Interviewer: The target is a peroxiredoxin family protein.

Target sequence: MAETIVICKEGTVNSYLSALIIAANSKKGGEDIAVVFVQEGLAALVDKKFRYDPGLESYAADIEKNAAEMGVPSDPLELIKMASSAGVPLYACHAWMKLLGGKPPRFDVPEGLQKLELPDFLKELSSAKKVITL

Starting minibinder: GKKKKYEVEFRKYDLKDGSIYPVLRITEFDEEGNLPIYRFLSSKKKPSPKELKKIFKEFKKEAKKVINN

Predicted structure:
């Protein structure tokens, strides 16, 4: 049975939409899937500040409305709640938590995420059948 | 010296099933005109009219915190 890891590294609304929609729907279909947040994908959740990719900025309002029409929130924090409610394991890379530095609030694990230590992350990567980076 | 400009939007997306998806969208611009940074706050998709008024009241409180910090 294939195990899928989604690495969410970009702190963009469009990346969170893609990663968390895929993960939640795959989990509802019985897939063994998890999401790991690194780099900007973790930092934006800590800061609660997000961007669209430049090519999607003019589409932002349409994306938000159309996602809601599909039953999907466009707010990345609500997307995390959706995926968590679907049973998707969601992880903050602990190495990236340390790299981002500081004392509260930047070092607290974002709500809905679990800390993932680097050795465990490496084990997950080496055993996974699919790794998707967004 | 950095100078930030904010726009605050209280959006309600009217969905095909007749429900409303309320969203607070705070857009942050820097003085150099870089691409905007968004903050979101959203609520459940099918609030009653009374719940909707309460949600937007809470959105106003949150927006003031973000802008004044």

All structures and binding effects here are computed rather than measured.

How would you classify the effect of the binder substitutions Y21L/E28Q/S42Q/K45E on binding: increased, decreased or unchanged?

Designer: Decreased, by prediction. They lie in the binder's second and third strands. Neither this variant nor the starting design can be placed reliably on the target, so contacts cannot explain the drop. The starting design remains the current lead.

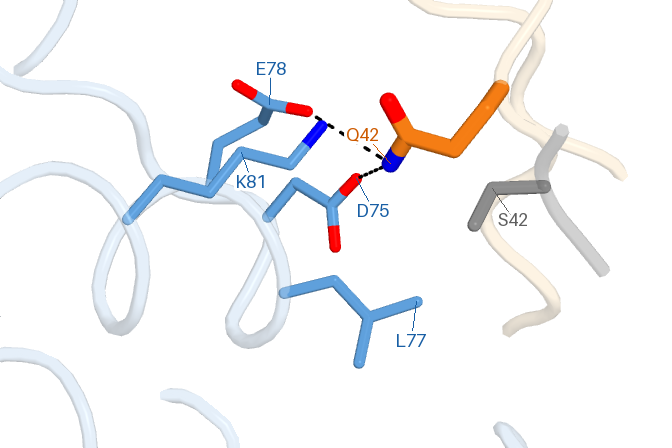
S42Q near target D75, L77, E78 and K81, with the old binder laid onto the new pose, the old side chain gray, the new one orange and target residues blue. These views use one predicted model apiece and draw its polar contacts as dashes; the description keeps to bonds found in a majority of the models.

Interviewer: True or false: compared with the current lead, R25F/R39K/S42A changes binding very little.

Designer: False; predicted binding deteriorates. The same two strands are altered, and again there is no dependable pose to interpret. The substitutions are dropped.

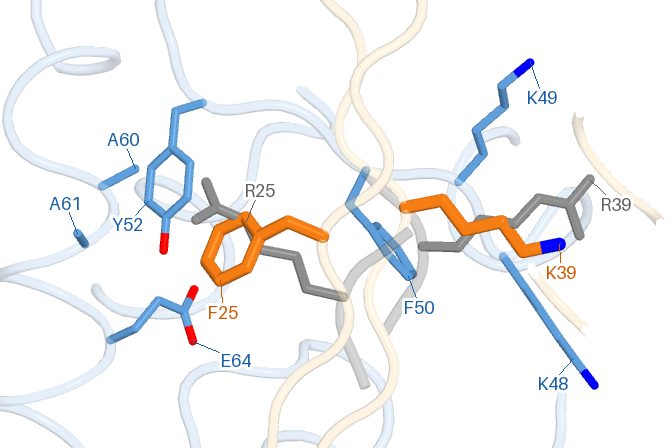
R39K and R25F near target K48, K49, F50, Y52 and E64.

Interviewer: Would N34K/I37S/K44L be worth keeping for binding purposes?

Designer: Yes, predicted binding improves, and this becomes the current lead. The binder now has a defined pose. On its third strand, L44 rests against target A68, G71, V72 and P73, a largely nonpolar patch that plausibly suits leucine better than lysine. Binder S37 grazes target K49 and F50, while loop residue K34 makes no lasting contact. The gain belongs to the three together.

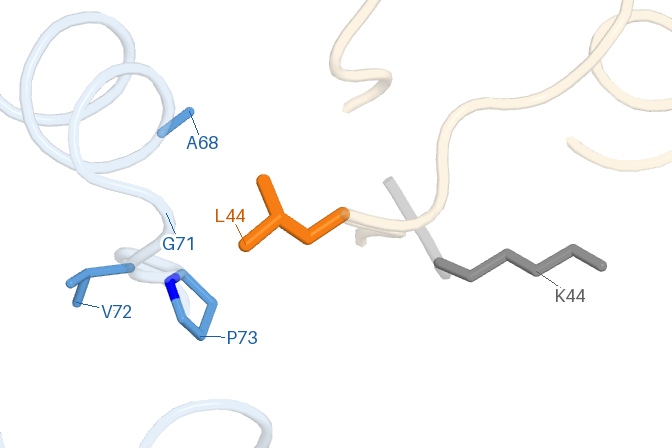
K44L beside target A68, G71, V72 and P73.

Interviewer: Does L41K make this a weaker binder?

Designer: Not weaker; it is predicted to be stronger, and it is carried forward. Leucine and lysine at this third-strand position both only brush target D75. A positive charge near that aspartate may help, but the contacts don't clearly explain the gain: binder R11 actually loses its salt bridge to target E64, and binder Y38 its packing against target F50.

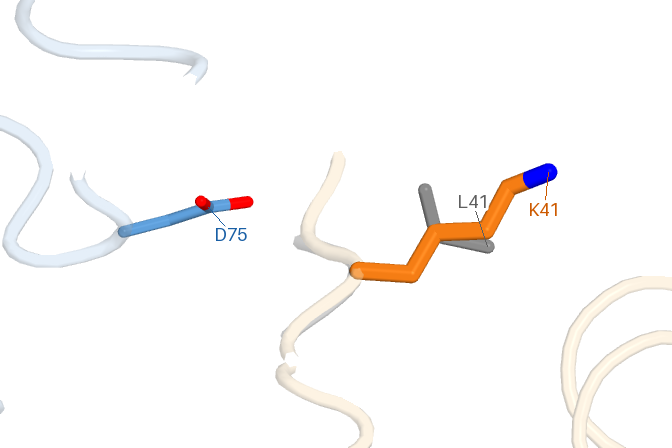
L41K beside target D75.

Interviewer: Is R25Y/R39Q/F40M/S42N an upgrade over the current lead?

Designer: No, it is a large predicted downgrade, with no reliable pose. In the current lead, R25 forms a salt bridge with target E64, R39 hydrogen-bonds to the backbone of target D47, and S42 hydrogen-bonds to target D75. Binder F40 nestles among target V13, F50, D75 and P76. All are replaced at once, so the blame cannot be divided.

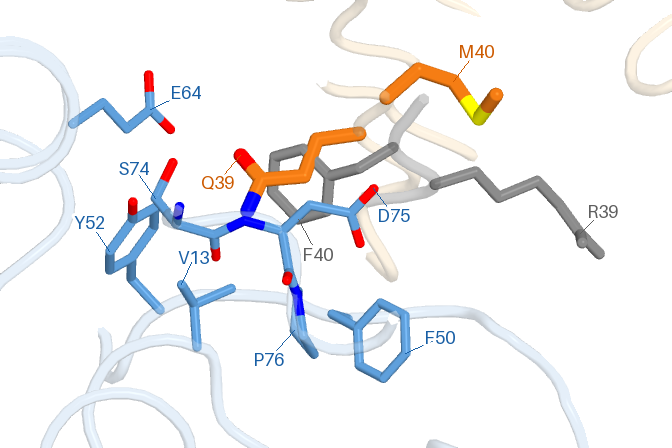
F40M and R39Q with target V13, F50, D75 and P76.

Interviewer: Before I put R25H/R39Y/K41R on the order sheet, does it hurt binding?

Designer: Yes, modelled binding suffers, so leave it off. On the second strand, H25 hardly reaches target E64, where arginine made a salt bridge. Binder Y39 lies against target K48 but gives up the bond to target D47, and binder R41 brings positive charge close to that same K48. Restored contacts from binder R11 and Y38 apparently don't compensate.

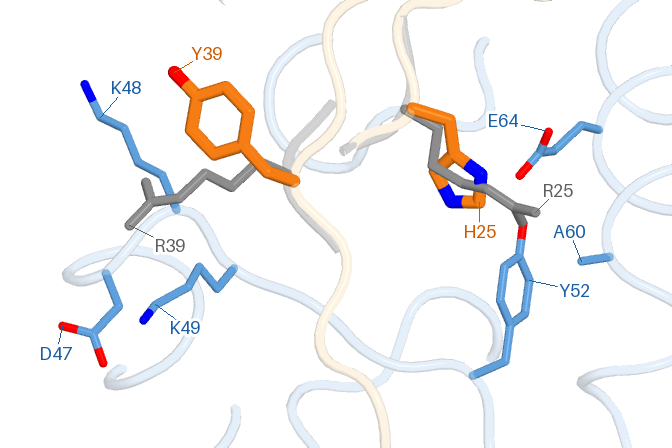
R39Y and R25H near target D47, K48, K49 and E64.

Interviewer: With Y13H/R39F/V66I, is binding increased, decreased or unchanged?

Designer: Increased in the prediction, making this the current lead. Binder F39 lies against target K48 and K49. A neutral ring can cover lysine's hydrocarbon stem without arginine's repulsion, which may help, though it isn't tested alone. First-strand H13 keeps tyrosine's contacts with target A61, E64 and K65, including the hydrogen bond to E64. I66, in the binder's helix, has no stable contact. Target E64 also trades its salt bridge with binder R25 for one with R11, and gains packing from binder Y21 and V23.

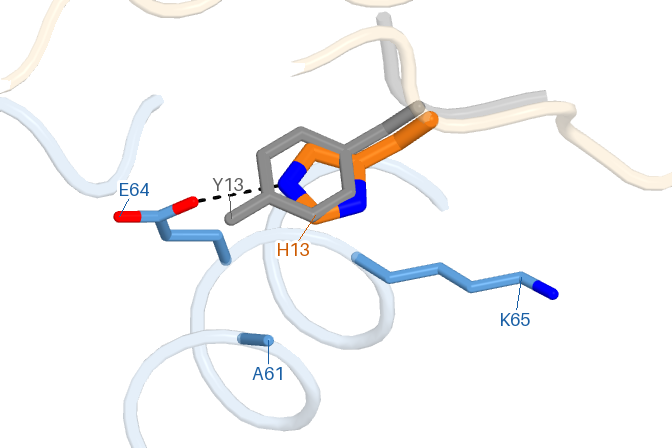
Y13H beside target A61, E64 and K65.

Interviewer: True or false: H13Y/D14N/F40Y makes little difference to binding.

Designer: False; computed binding deteriorates, and the current lead stands. Binder positions 13 and 14 keep their contacts. Y40 hydrogen-bonds to target E64 but leaves target F50 and P76, while binder Y21 and V23 lose their packing against E64. The added hydroxyl may fit this partly nonpolar site poorly.

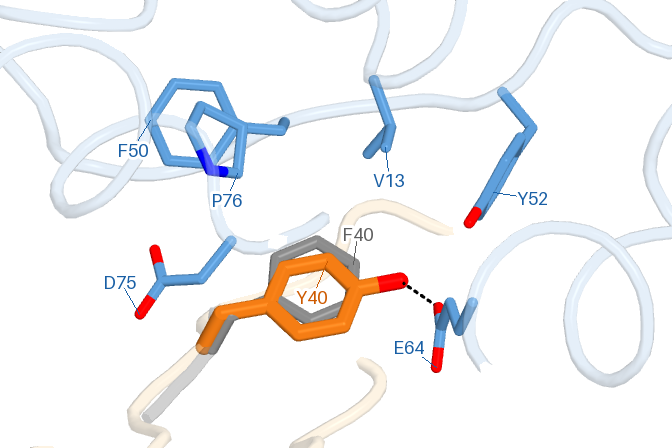
F40Y among target V13, F50, E64, D75 and P76.

Interviewer: If Y21P/V23L/E28D/Y38H were adopted, would it be worth keeping?

Designer: No, predicted binding declines sharply and the pose becomes uncertain. In the current lead, Y21 hydrogen-bonds to target S74, E28 pairs with target K49, and Y38 bonds backbone to backbone with target F50 while lying against R51 and Y52. Proline tends to disrupt strands, and aspartate has less reach than glutamate; either could contribute.

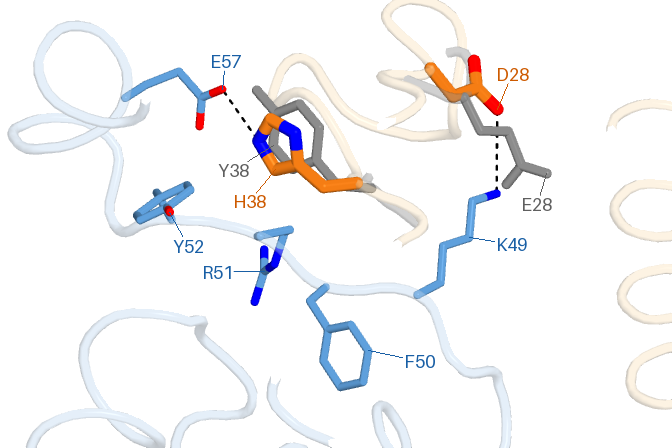
Y38H and E28D near target K49, F50, R51, Y52 and E57.

Interviewer: I wonder whether R11V/F39Y/S42Y makes a weaker binder.

Designer: Yes, a far weaker one by prediction, so it is discarded. No trustworthy pose remains. Valine cannot reproduce the salt bridge from first-strand R11 to target E64, and tyrosine may be too bulky where binder S42 hydrogen-bonds to target D75. The effect of the added hydroxyl at binder position 39 cannot be separated out.

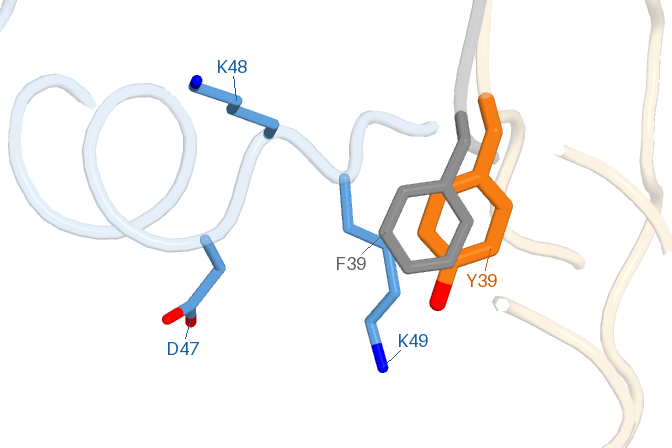
F39Y beside target D47, K48 and K49.

Interviewer: Is L44K an upgrade for binding?

Designer: No, it is a steep downgrade in the model, so leucine stays. L44 covers target A68, G71, V72 and P73, whereas lysine finds no lasting partner, and binder V23 also slips off target E64. This substitution comes alone, so it is good evidence that the patch prefers a hydrophobic side chain to a charged one.

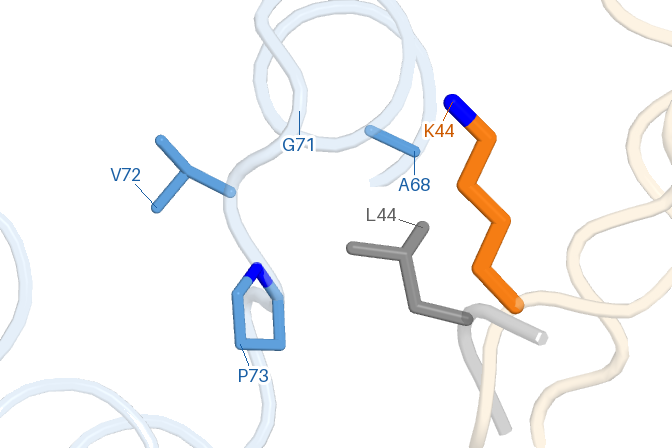
L44K beside target A68, G71, V72 and P73.

Interviewer: Before I order R11Y/V23H/Y38Q/F40D, does it hurt binding?

Designer: Yes, predicted binding suffers badly, and the current lead is unchanged. The variant has no convincing placement. It removes the charge that pairs with target E64, replaces the valine beside that glutamate, and takes the rings from binder positions 38 and 40. Burying aspartate against target V13, F50 and P76 is probably costly, though it is only one suspect.

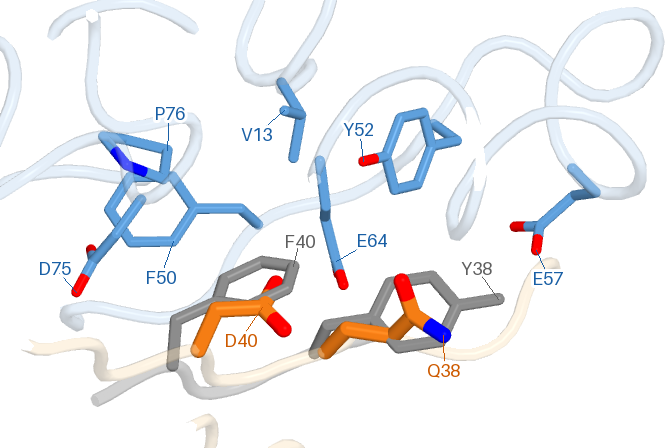
F40D and Y38Q near target V13, F50, Y52, D75 and P76, with the variant laid onto the earlier design's pose.

Interviewer: How would you classify the effect of P22A/R25A/E32D/S48T?

Designer: Predicted binding is increased, and this becomes the current lead. R25 only skims target Y52 and A60 beforehand, and none of the new residues, in the second strand or the loops, steadily touches the target. The benefit may be indirect. Binder Y21 gains contact with target P73 and a hydrogen bond to the D75 backbone, losing one to the S74 side chain, and binder S42 settles against D75. Meanwhile, binder H13 and L44 release target A61 and A68, respectively.

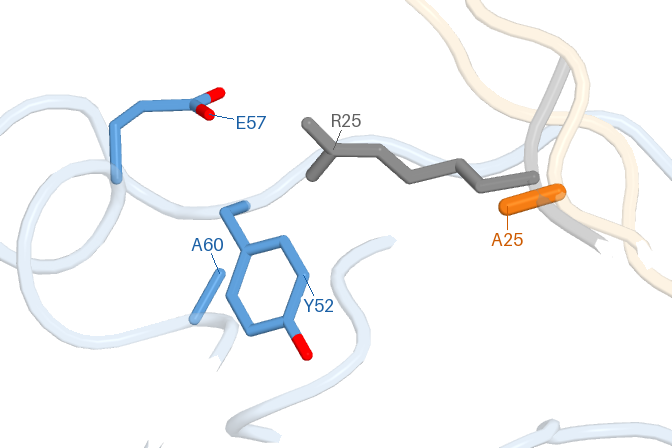
R25A near target Y52, E57 and A60.

Interviewer: True or false: D14N/L15A/L35Q/S42N leaves binding about the same.

Designer: False; it deteriorates greatly in the prediction and isn't kept. First-strand L15 rests on target A68 and E69, which alanine scarcely reaches. N42 still contacts target D75, but without serine's arrangement of hydrogen bonds. Binder K16 and Y21 also lose their bonds to target E69 and D75, respectively, suggesting that this side of the interface loosens despite new packing from binder Q35 against target R51.

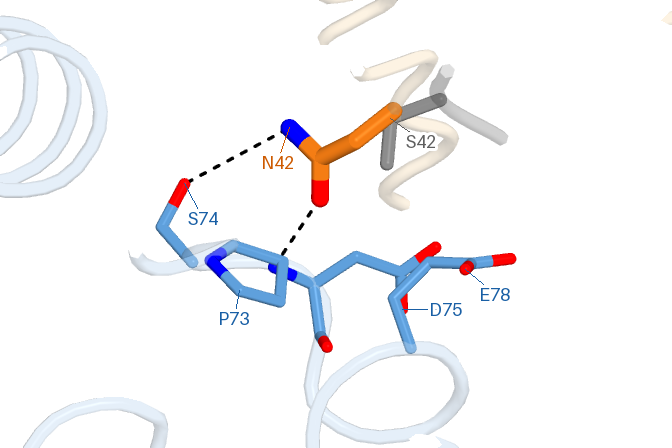
S42N beside target P73, S74, D75 and E78.

Interviewer: Would K16R/V23M/L35H/L44K be worth adopting?

Designer: No, computed binding declines steeply. In a binder loop, R16 lacks lysine's backbone hydrogen bond to target E69. Binder K44 leaves target G71 and V72 and sits near the like charge of target K81. Binder M23 still meets target E64, and H35 has no persistent contact. The result agrees with L44K alone, although the other substitutions may add to it.

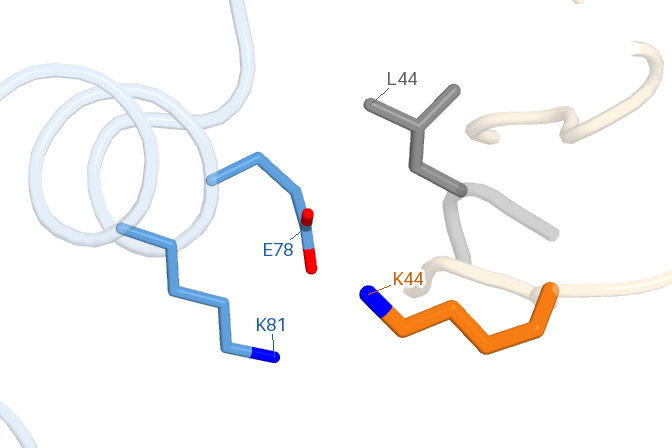
L44K near target E78 and K81, with the old binder laid onto the new pose.

Interviewer: Can you tell me whether E28Q weakens the binder?

Designer: Yes, it is predicted to bind far more weakly, so glutamate stays. Second-strand E28 forms a salt bridge with target K49. Glutamine is nearly the same size but neutral, and makes only glancing contact, which points to the charge as what matters. Binder Y21 also loses its hold on target P73 and the D75 backbone.

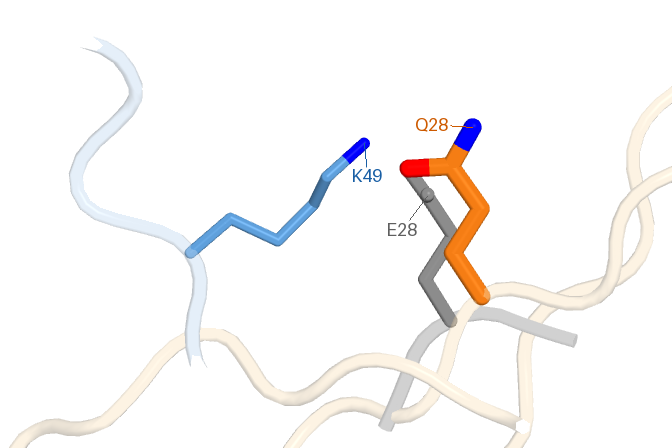
E28Q beside target K49.

Interviewer: Is H13Y/L35R/F39R/F40I an upgrade over the current lead?

Designer: No, it is a major predicted downgrade. Binder R35 and R39 put positive charges beside target R51 and K49, respectively, although R35 gains a backbone hydrogen bond. Binder I40 retains only target D75, losing V13, F50 and P76. Y13 preserves histidine's contacts, so repulsion and lost packing seem the likelier causes.

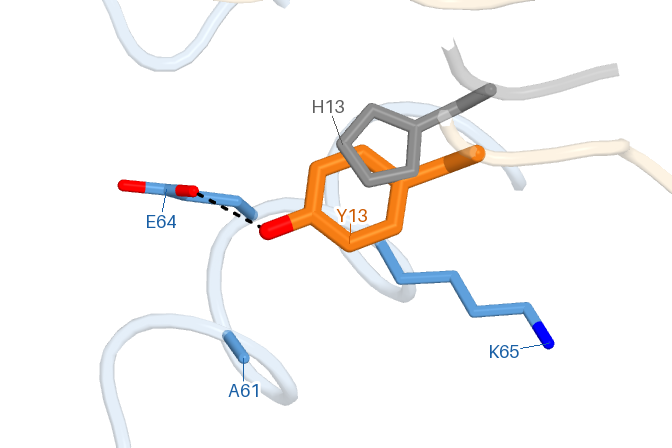
H13Y beside target A61, E64 and K65.

Interviewer: Which design is best overall?

Designer: The one that accumulates N34K/I37S/K44L, L41K, Y13H/R39F/V66I and P22A/R25A/E32D/S48T. It is predicted to bind far better than the start, with a confidently modelled interface.

Final sequence: GKKKKYEVEFRKHDLKDGSIYAVLAITEFDEDGKLPSYFFKSSLKKPTPKELKKIFKEFKKEAKKIINN

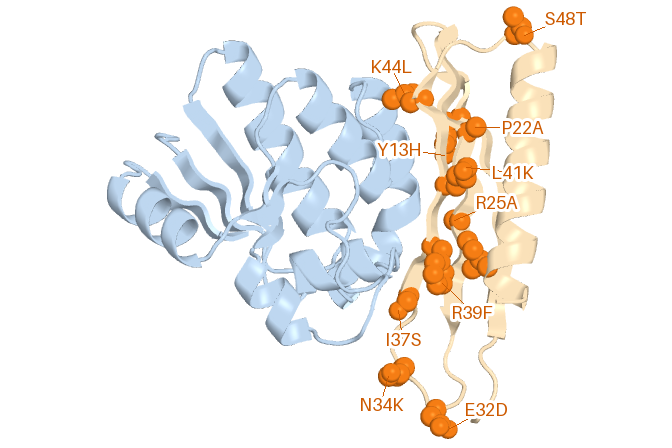
The whole final complex, with the target pale blue, the binder pale orange and side chains that differ from the start as orange spheres.

Interviewer: What does this target want from a binder?

Designer: The predictions favor a sheet whose third strand supplies much of the packing. Binder Y38 pairs with the backbone of target F50, F39 lays a neutral ring against target K48 and K49, and F40 fills the site around target V13, F50 and P76. Further along, small, polar S42 bonds to target D75, and hydrophobic L44 covers target G71 and V72.

Around that strand, they favor complementary charges: binder E28 for target K49, and binder R11 for target E64. Binder H13, L15, K16 and V23 line the target helix from E64 to E69, while the binder's Y21 offers a ring for packing and a hydroxyl for the backbone of target S74 and D75. Single substitutions support L44, E28 and, for less clear reasons, K41; the other preferences are inferred from contacts and grouped changes.

The predictions argue against lysine at binder position 44 and against neutralizing E28. More tentatively, they disfavor replacing F40, enlarging S42, trimming L15, putting proline at position 21, or placing positive charges close to target K48, K49 and R51.